Designing a minibinder against glutaredoxin

The target is glutaredoxin, with the sequence: MNSQWKSKIEEDVKNNEIMVYMRGSPQAPRCGFSAKVIRTLNELGRPFKSDDMDSDPELWSTLKEMNNWPTSPQIFIKGEFIGGCDIFVEMFQSGELHEKLGLQK

The starting minibinder has the sequence: PSIEEIKNMSYEEKKKVISNAKTVKELEIIMKALEEKFTEEMKKEYQEVLDKIVENGLSEEQQIAEIQNKLFLLLYRINRRQ

Here is the predicted structure of the unmutated complex.
């Protein structure tokens, strides 16, 4: 496990209410799953930080090892790893995401 | 792990076996363990993933990722009581 990436991930997850590891950027997502997460985040309207898993292969390998989760994107809410695209979208649609963030539905 | 062992696992343990699967065959065993709790709609959704895998000629690694993503969602739905 790359210790530099592990430390940066832990810092970003701690310091951001919503942290997203995606393919591409919010302005130019590179896969359909990442694009859907971004569209959902934009609809939610809360601040978030993202990092591009394609920018460094060690970022991806570190995330997979840390979360024991084999796919992208990977999403954290209030320091908690919640899963990938489909779970995140389901939580948004059900209102569970709003409860976790202390928002009105 | 066997089908019966998987059925008796917690939600968190089931996520770990899905994540650790190295082959499509291992994922099929996991699916069979979860399947008794699938609705007809969930069965249809899972079949649609399998159909896309065949239609698109995905590599085994790509097939594993597609199946894992779907099983994580279906397991989440089973675990959710609402």
């Amino acid at each position: 496990m790359n210790s530099q990436w592990k430390s940066k991930i832990e810092e970003d997850v701690k310091n951001n209410e919503i942290m997203v590891y995606m393919r591409g950027s919010p302005q130019a997502p590179r896969c359909g799953f990442s694009a859907k997460v971004i569209r959902t985040l934009n609809e939610l309207g809360r601040p978030f930080k993202s990092d591009d898993m394609d920018s460094d292969p060690e970022l991806w390998s570190t995330l997979k090892e840390m979360n024991n989760w084999p796919t992208s994107p990977q999403i954290f809410i209030k320091g908690e790893f919640i899963g990938g695209c489909d779970i995140f979208v389901e939580m948004f649609q059900s209102g569970e995401l709003h409860e976790k963030l202390g928002l009105q539905k | 792990p066997s089908i019966e062992e998987i059925k008796n696992m917690s939600y968190e343990e089931k996520k770990k076996v899905i994540s650790n699967a190295k082959t499509v065959k291992e994922l099929e065993i996991i699916m069979k363990a979860l399947e008794e709790k699938f609705t007809e709609e969930m069965k249809k959704e899972y079949q649609e993933v399998l159909d896309k895998i065949v239609e698109n000629g995905l590599s085994e690694e790509q097939q594993i990722a597609e199946i894992q993503n779907k099983l994580f969602l279906l397991l989440y739905r089973i675990n959710r009581r609402q």

Every structure and every effect on binding described here is computed, not measured.

Q: The starting design has no reliably modelled position on the target, so its S19 in helix 2 and Q68 in helix 5 have no assignable partners. What comes of S19->T together with Q68->M?

A: The variant is predicted to bind more tightly and becomes the current lead. Binder T19 rests against target W69 and hydrogen-bonds through its backbone to target N68, while binder M68 lies against target W69 and P70. Extra nonpolar surface around the tryptophan probably helps, though neither change can be credited alone.

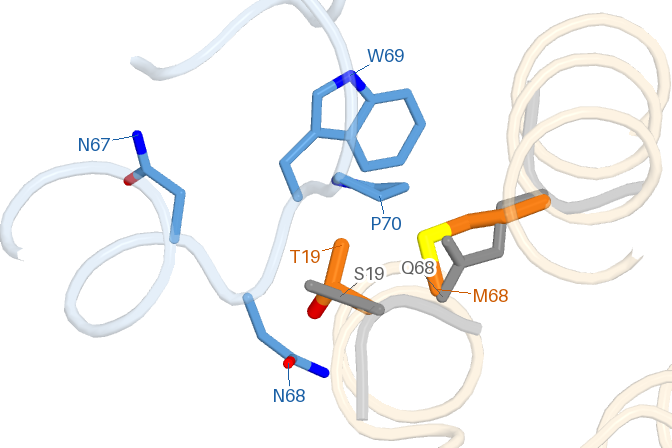
S19->T and Q68->M near target N68, W69 and P70, with the old binder laid onto the new pose, old side chains in gray, new ones in orange and target residues in blue. Each close-up shows one of several predicted models, with close polar atoms joined by dashes; the text follows the consensus of the predictions, so the two can differ.

Q: Binder L73, in helix 5, touches target I87 and E90. How does L73->H fare?

A: It is disfavored by the calculation, and the binder can no longer be placed with confidence. A polar imidazole is probably a poor substitute for leucine beside the hydrocarbon side chain of target I87. L73 stays.

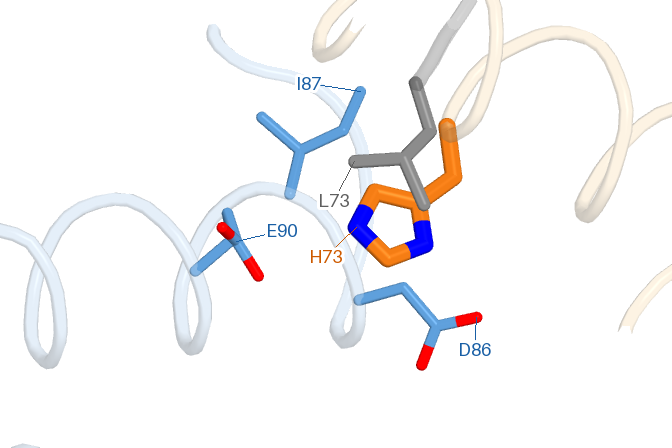
L73->H with target D86, I87 and E90.

Q: In helix 5, binder A65 touches target P70, while binder Y76 meets target I87, M91 and E96 and hydrogen-bonds to the last of these. What do A65->L and Y76->N do together?

A: The pair is predicted to be severely damaging and is dropped. No dependable binding arrangement remains. Asparagine gives up the ring's broad surface and leucine may crowd the target proline, but this variant cannot separate the two effects.

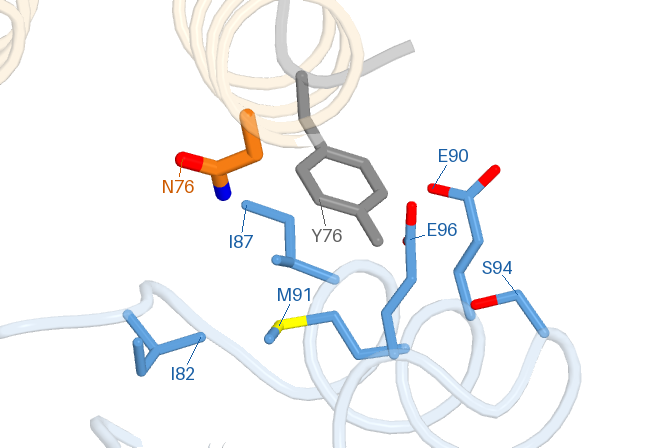
Y76->N with target I87, M91 and E96.

Q: Binder F72, also in helix 5, lies against target W69 and I87. What is the effect of F72->L?

A: The modelled interaction gets weaker, so the change is rejected. The binder's placement becomes uncertain. Leucine is hydrophobic too, but it may be too short to span both target residues.

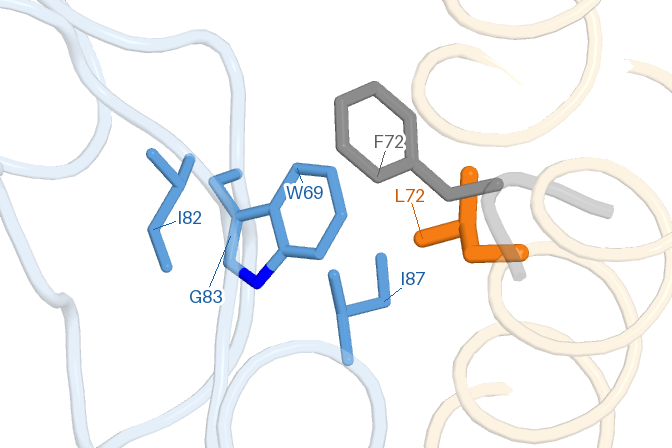
F72->L with target W69, I82, G83 and I87.

Q: What about F72->M, at the same spot beside target W69 and I87?

A: This is predicted to be tolerated, with no clear gain, and the current lead keeps F72. Methionine touches both target residues, which suggests that a long, flexible chain can supply the ring's reach. Binder N20 gains a hydrogen bond to target N68 as binder T19 loses its own, and binder Y76 gains one to target S94.

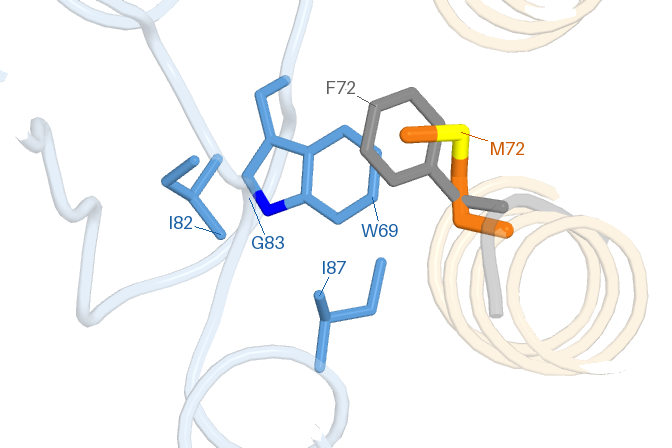
F72->M with target W69, I82, G83 and I87.

Q: F72->Y adds a hydroxyl to the ring that meets target W69 and I87. How does it compare?

A: The calculation favors it, and Y72 joins the current lead. The ring keeps both partners, and the hydrogen bond to target N68 again passes from the backbone of binder T19 to N20. Tyrosine preserves the aromatic reach, but its hydroxyl shows no hydrogen bond to the target, so the contacts do not explain its edge over phenylalanine.

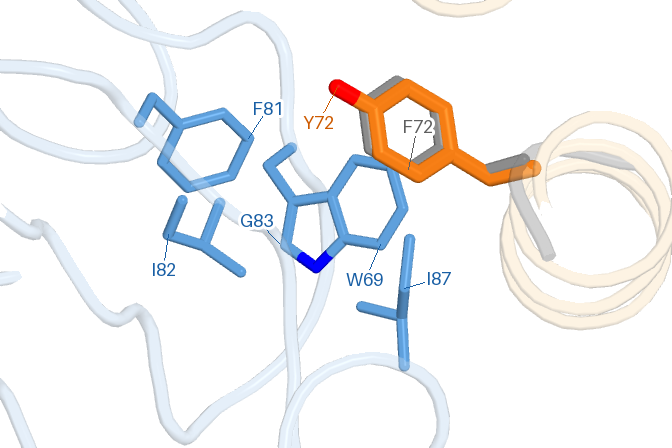
F72->Y with target W69, F81, I82 and I87.

Q: Back in helix 2, binder T19 touches target W69. What follows from T19->Y?

A: The variant is predicted to bind far more weakly, and T19 is retained. The model finds no convincing complex. Although aromatic rings can pair well, there is probably too little room for one where threonine sits.

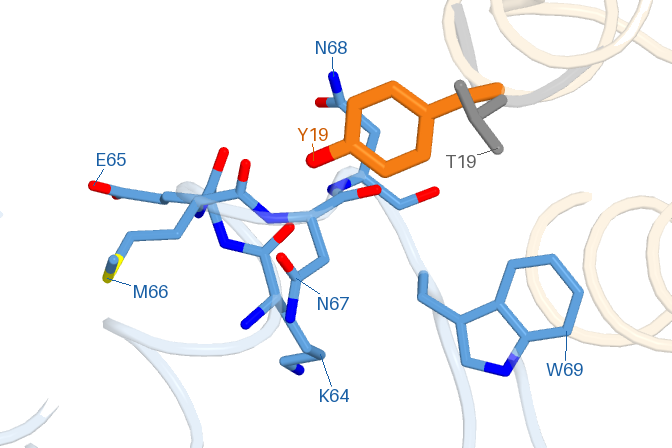
T19->Y, with the variant laid onto the earlier design's pose, near target N67, N68 and W69.

Q: In helix 5, binder N69 touches target W69 and hydrogen-bonds to target T71. Binder R80 forms a salt bridge with target E90 and touches target S94. How do N69->W and R80->K fare together?

A: They are strongly disfavored, and neither is kept. The binder loses its well-defined position. Tryptophan may be too bulky for its site, and lysine may not reproduce the contacts of the longer arginine. Either or both could be responsible.

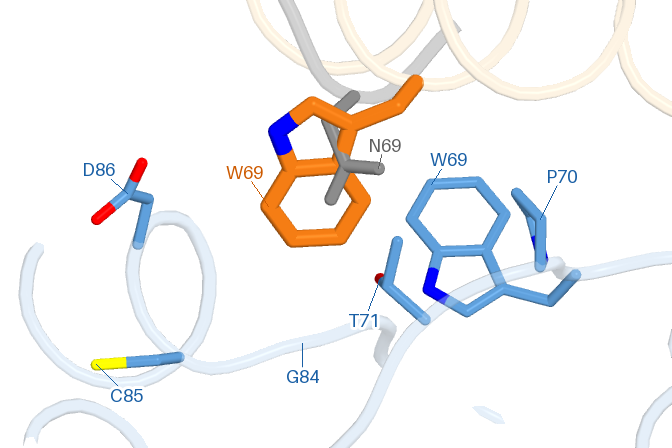
Binder N69->W with target W69, P70, T71 and D86.

Q: The methyl group of binder A65 sits against target P70. What does A65->Y do?

A: Predicted binding is weaker, so alanine remains. The tyrosine reaches target P70 and T71, and binder Y72 gains a hydrogen bond to the backbone of target I82. However, binder N69 loses its contact with target W69 and its hydrogen bond to target T71. The larger side chain seems to gain contact at the expense of the next helical turn.

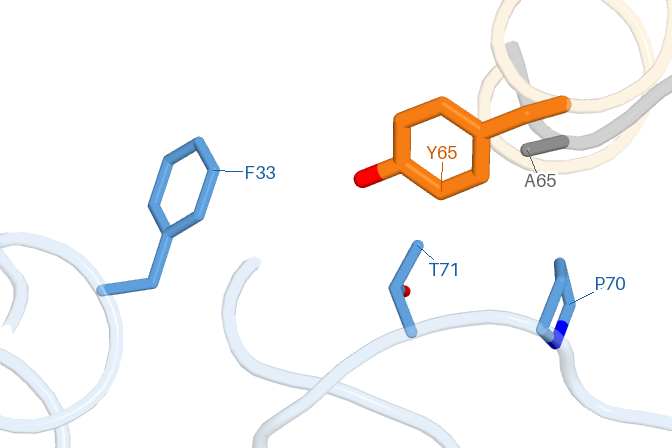
A65->Y with target F33, P70 and T71.

Q: Binder N20, in helix 2, hydrogen-bonds to target N68. Binder Y76 now lies against target I87, E90, M91 and E96, with hydrogen bonds to S94 and E96. What results from N20->L with Y76->L?

A: The combination is predicted to be damaging and is set aside. Binder L20 only grazes target N68, and L76 keeps just target E90 and M91. New hydrogen bonds link binder T19 and K22 to target N68, and binder N69 switches its bond from target T71 to D86. Binder M68 parts from target P70, and binder L73 from target D86. The new bonds apparently cannot offset the losses, though each change's share is unknown.

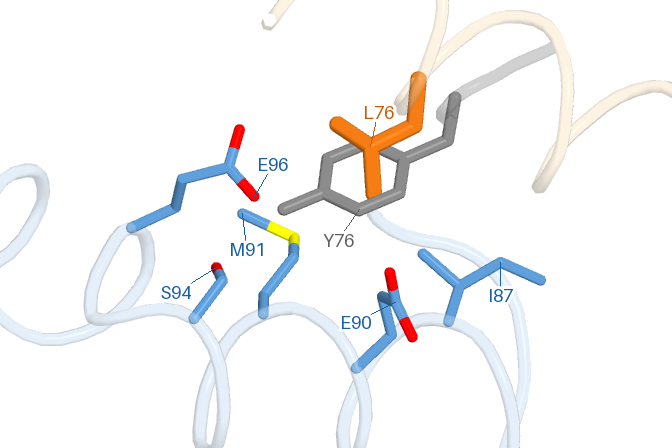
Y76->L with target I87, E90, M91, S94 and E96.

Q: Binder N79, near the end of helix 5, has no consistent partner on the target. What happens with N79->R?

A: The change is predicted to be advantageous and enters the current lead. The arginine finds no lasting partner in this model either, and the salt bridge from binder K15 to target E80 disappears, so the contacts do not account for the gain. General attraction to the target's acidic residues is one possibility.

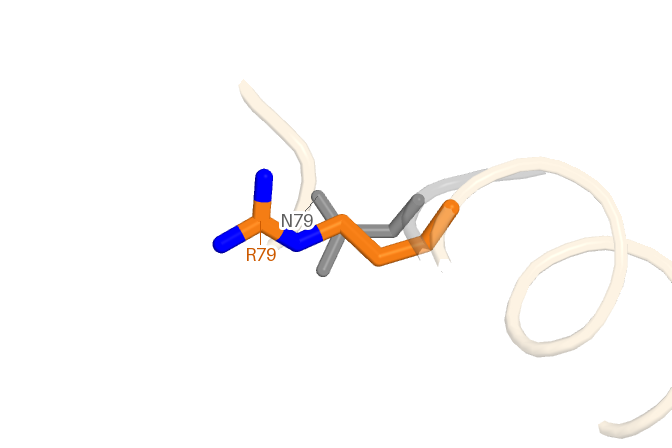
N79->R, with no target residue close enough to be drawn.

Q: Binder M68 touches target W69 and P70, and binder Y76 covers target I87, E90, M91 and E96. How does the design respond to M68->L with Y76->K?

A: The modelled interaction gets much weaker, and both changes are discarded. No trustworthy placement emerges. Lysine could in principle pair with a target glutamate, but it lacks tyrosine's flat surface, and branched leucine may fit less well than methionine. The two effects are not separated here.

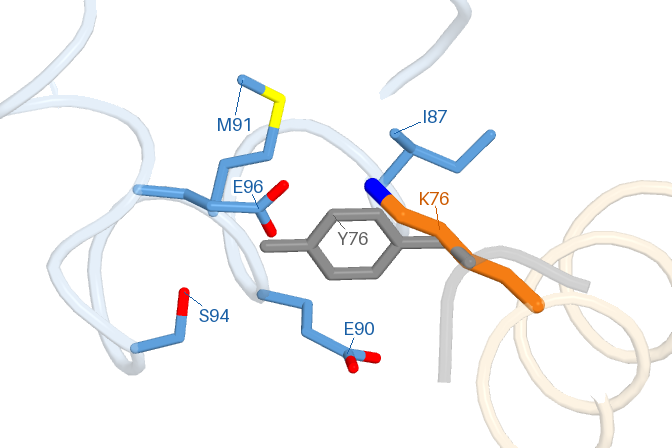
Y76->K with target I87, E90, M91 and E96.

Q: Binder Y76 combines those same ring contacts with hydrogen bonds to target S94 and E96. What does Y76->N do alone?

A: It is heavily disfavored by the calculation, so Y76 stays. Asparagine still touches target I87 and hydrogen-bonds to E96, but it loses target E90, M91 and S94. The salt bridge from binder K15 to target E80 returns without rescuing the variant. This single change suggests that the site needs a large side chain's coverage, for which a hydrogen bond is no substitute.

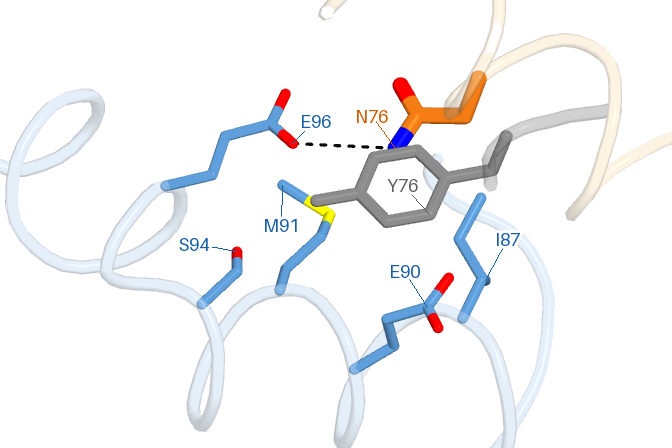
Y76->N with target I87, E90, M91, S94 and E96.

Q: In the current lead, binder L73 nestles against target D86, I87 and E90. What is the effect of L73->E?

A: Much weaker binding is predicted, and the change is rejected. The model cannot settle on a complex. The likely reason is that glutamate brings a negative charge between two acidic target residues while removing hydrophobic contact with the isoleucine.

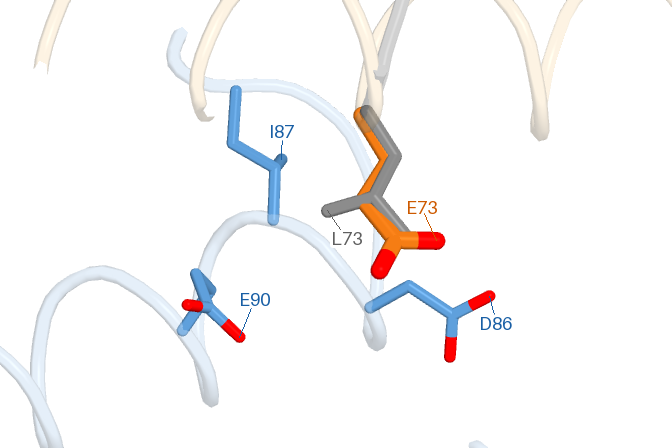
L73->E with target D86, I87 and E90.

Q: Binder Y76 hydrogen-bonds to target S94 and E96, and its neighbor R77 lies along target E90 in a salt bridge. What comes of Y76->F with R77->G?

A: The pair is predicted to be highly damaging and is not carried forward. The binding geometry becomes uncertain. Phenylalanine lacks the hydroxyl, while glycine removes the charge and tends to loosen a helix. Any of these may matter, so the result does not establish that the hydroxyl is essential.

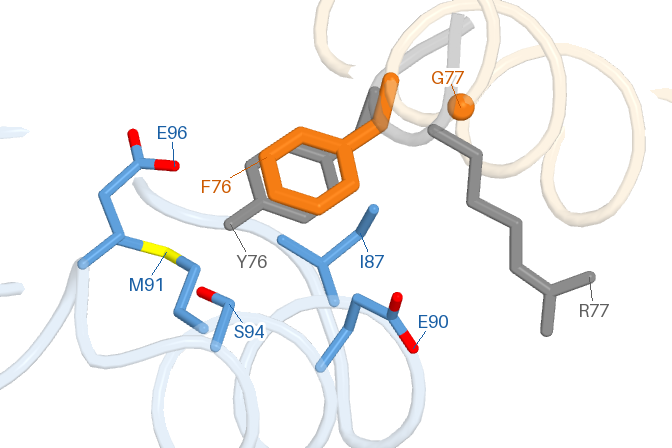
Y76->F and R77->G with target E90, M91, S94 and E96.

Q: Binder N69 touches target W69 and hydrogen-bonds to target T71. How does N69->P fare?

A: This variant is predicted to bind much more tightly and becomes the current lead. Proline gives up the hydrogen bond but sits against both target W69 and P70. Binder K15 regains its salt bridge with target E80, and binder K22 and the T19 backbone hydrogen-bond to target N68. Proline often disrupts helices, yet here its compact nonpolar ring appears to suit the target surface and may help seat the rest of the binder.

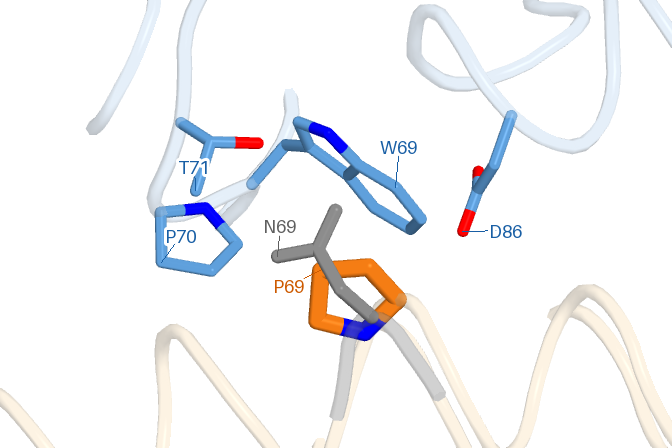
Binder N69->P with target W69, P70, T71 and D86.

Q: Binder T19 now touches target W69 and bonds through its backbone to target N68. What does T19->N do?

A: The calculation disfavors it, and threonine is kept. Asparagine retains the backbone bond and adds hydrogen bonds to the backbone of target N67 and N68, but it loses target W69. Nonpolar contact with the tryptophan seems to be worth more than polar bonds that must compete with water.

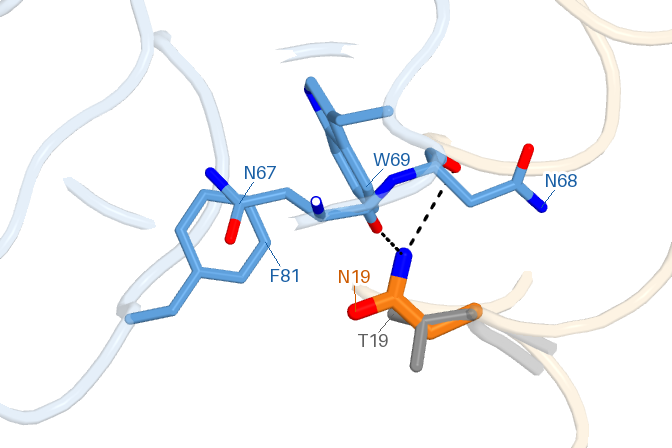
T19->N with target N67, N68, W69 and F81.

Q: Binder P69 rests against target W69 and P70. What follows from P69->D?

A: The modelled interaction weakens greatly, so P69 stays. Aspartate still touches target W69 but loses P70 and lies close to the negatively charged target D86. Binder K22 also loses its hydrogen bond to target N68. Charge repulsion probably compounds the loss of nonpolar contact.

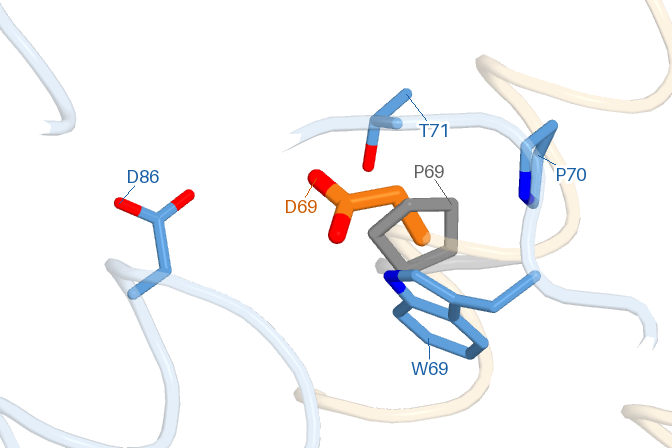
Binder P69->D with target W69, P70 and D86.

Q: One helical turn along, binder L73 meets target D86, I87 and E90. What happens with L73->P?

A: It is predicted to bind far more weakly, and the current lead is unchanged. Proline keeps target D86 and I87 but no longer reaches E90, while binder Y76 gains a contact with target S94. The shorter side chain covers less surface, and proline may also distort this stretch of helix 5.

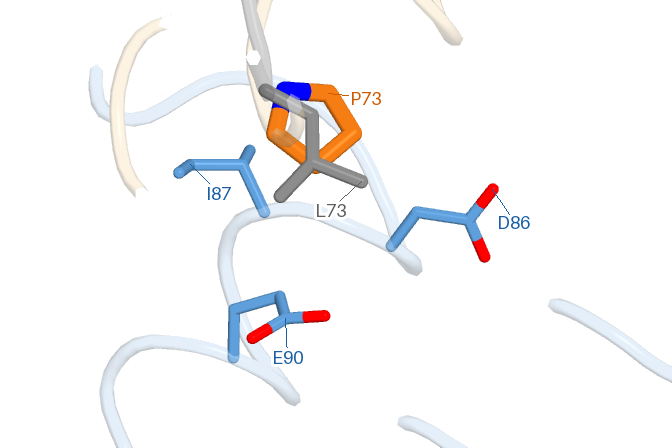
L73->P with target D86, I87 and E90.

The best design overall carries S19->T, Q68->M, N69->P, F72->Y and N79->R. It has a confidently modelled interface and is predicted to bind far more tightly than the start. Its sequence is: PSIEEIKNMSYEEKKKVITNAKTVKELEIIMKALEEKFTEEMKKEYQEVLDKIVENGLSEEQQIAEIMPKLYLLLYRIRRRQ

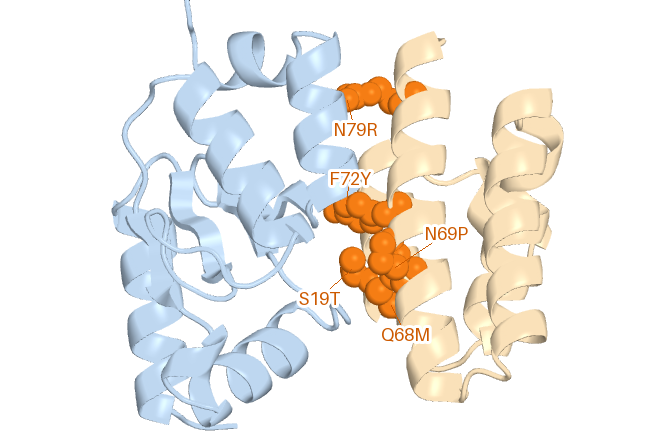
The final complex, with the target in pale blue, the binder in pale orange and the side chains that differ from the start as orange spheres.

The predictions favor a binder that covers two neighboring patches of glutaredoxin, mainly with helix 5. Around target W69 and P70, they favor close-fitting nonpolar surface: a small A65, a flexible M68 and a compact P69, joined by T19 from helix 2. Hydrogen bonds from binder T19, A21 and K22 to target N68 border this patch. Binder position 72 links target W69 to I87 and appears to need reach, with tyrosine ahead of phenylalanine and methionine, and leucine behind.

On the second patch, target I87 and M91 lie among acidic residues. Here the predictions favor hydrophobic leucine at binder position 73 and tyrosine at 76, which supplies both a broad ring and hydrogen bonds to target S94 and E96. Positive charges suit the edges: in the final model, binder R77 pairs with target E90, binder R79 with target E96 and binder K15 with target E80.

The calculations argue against acidic side chains at binder positions 69 and 73, near target D86, and against bulky ones at 19 and 65. They also disfavor histidine or proline at 73, a small side chain at 76, and trading the contact between binder T19 and target W69 for extra hydrogen bonds.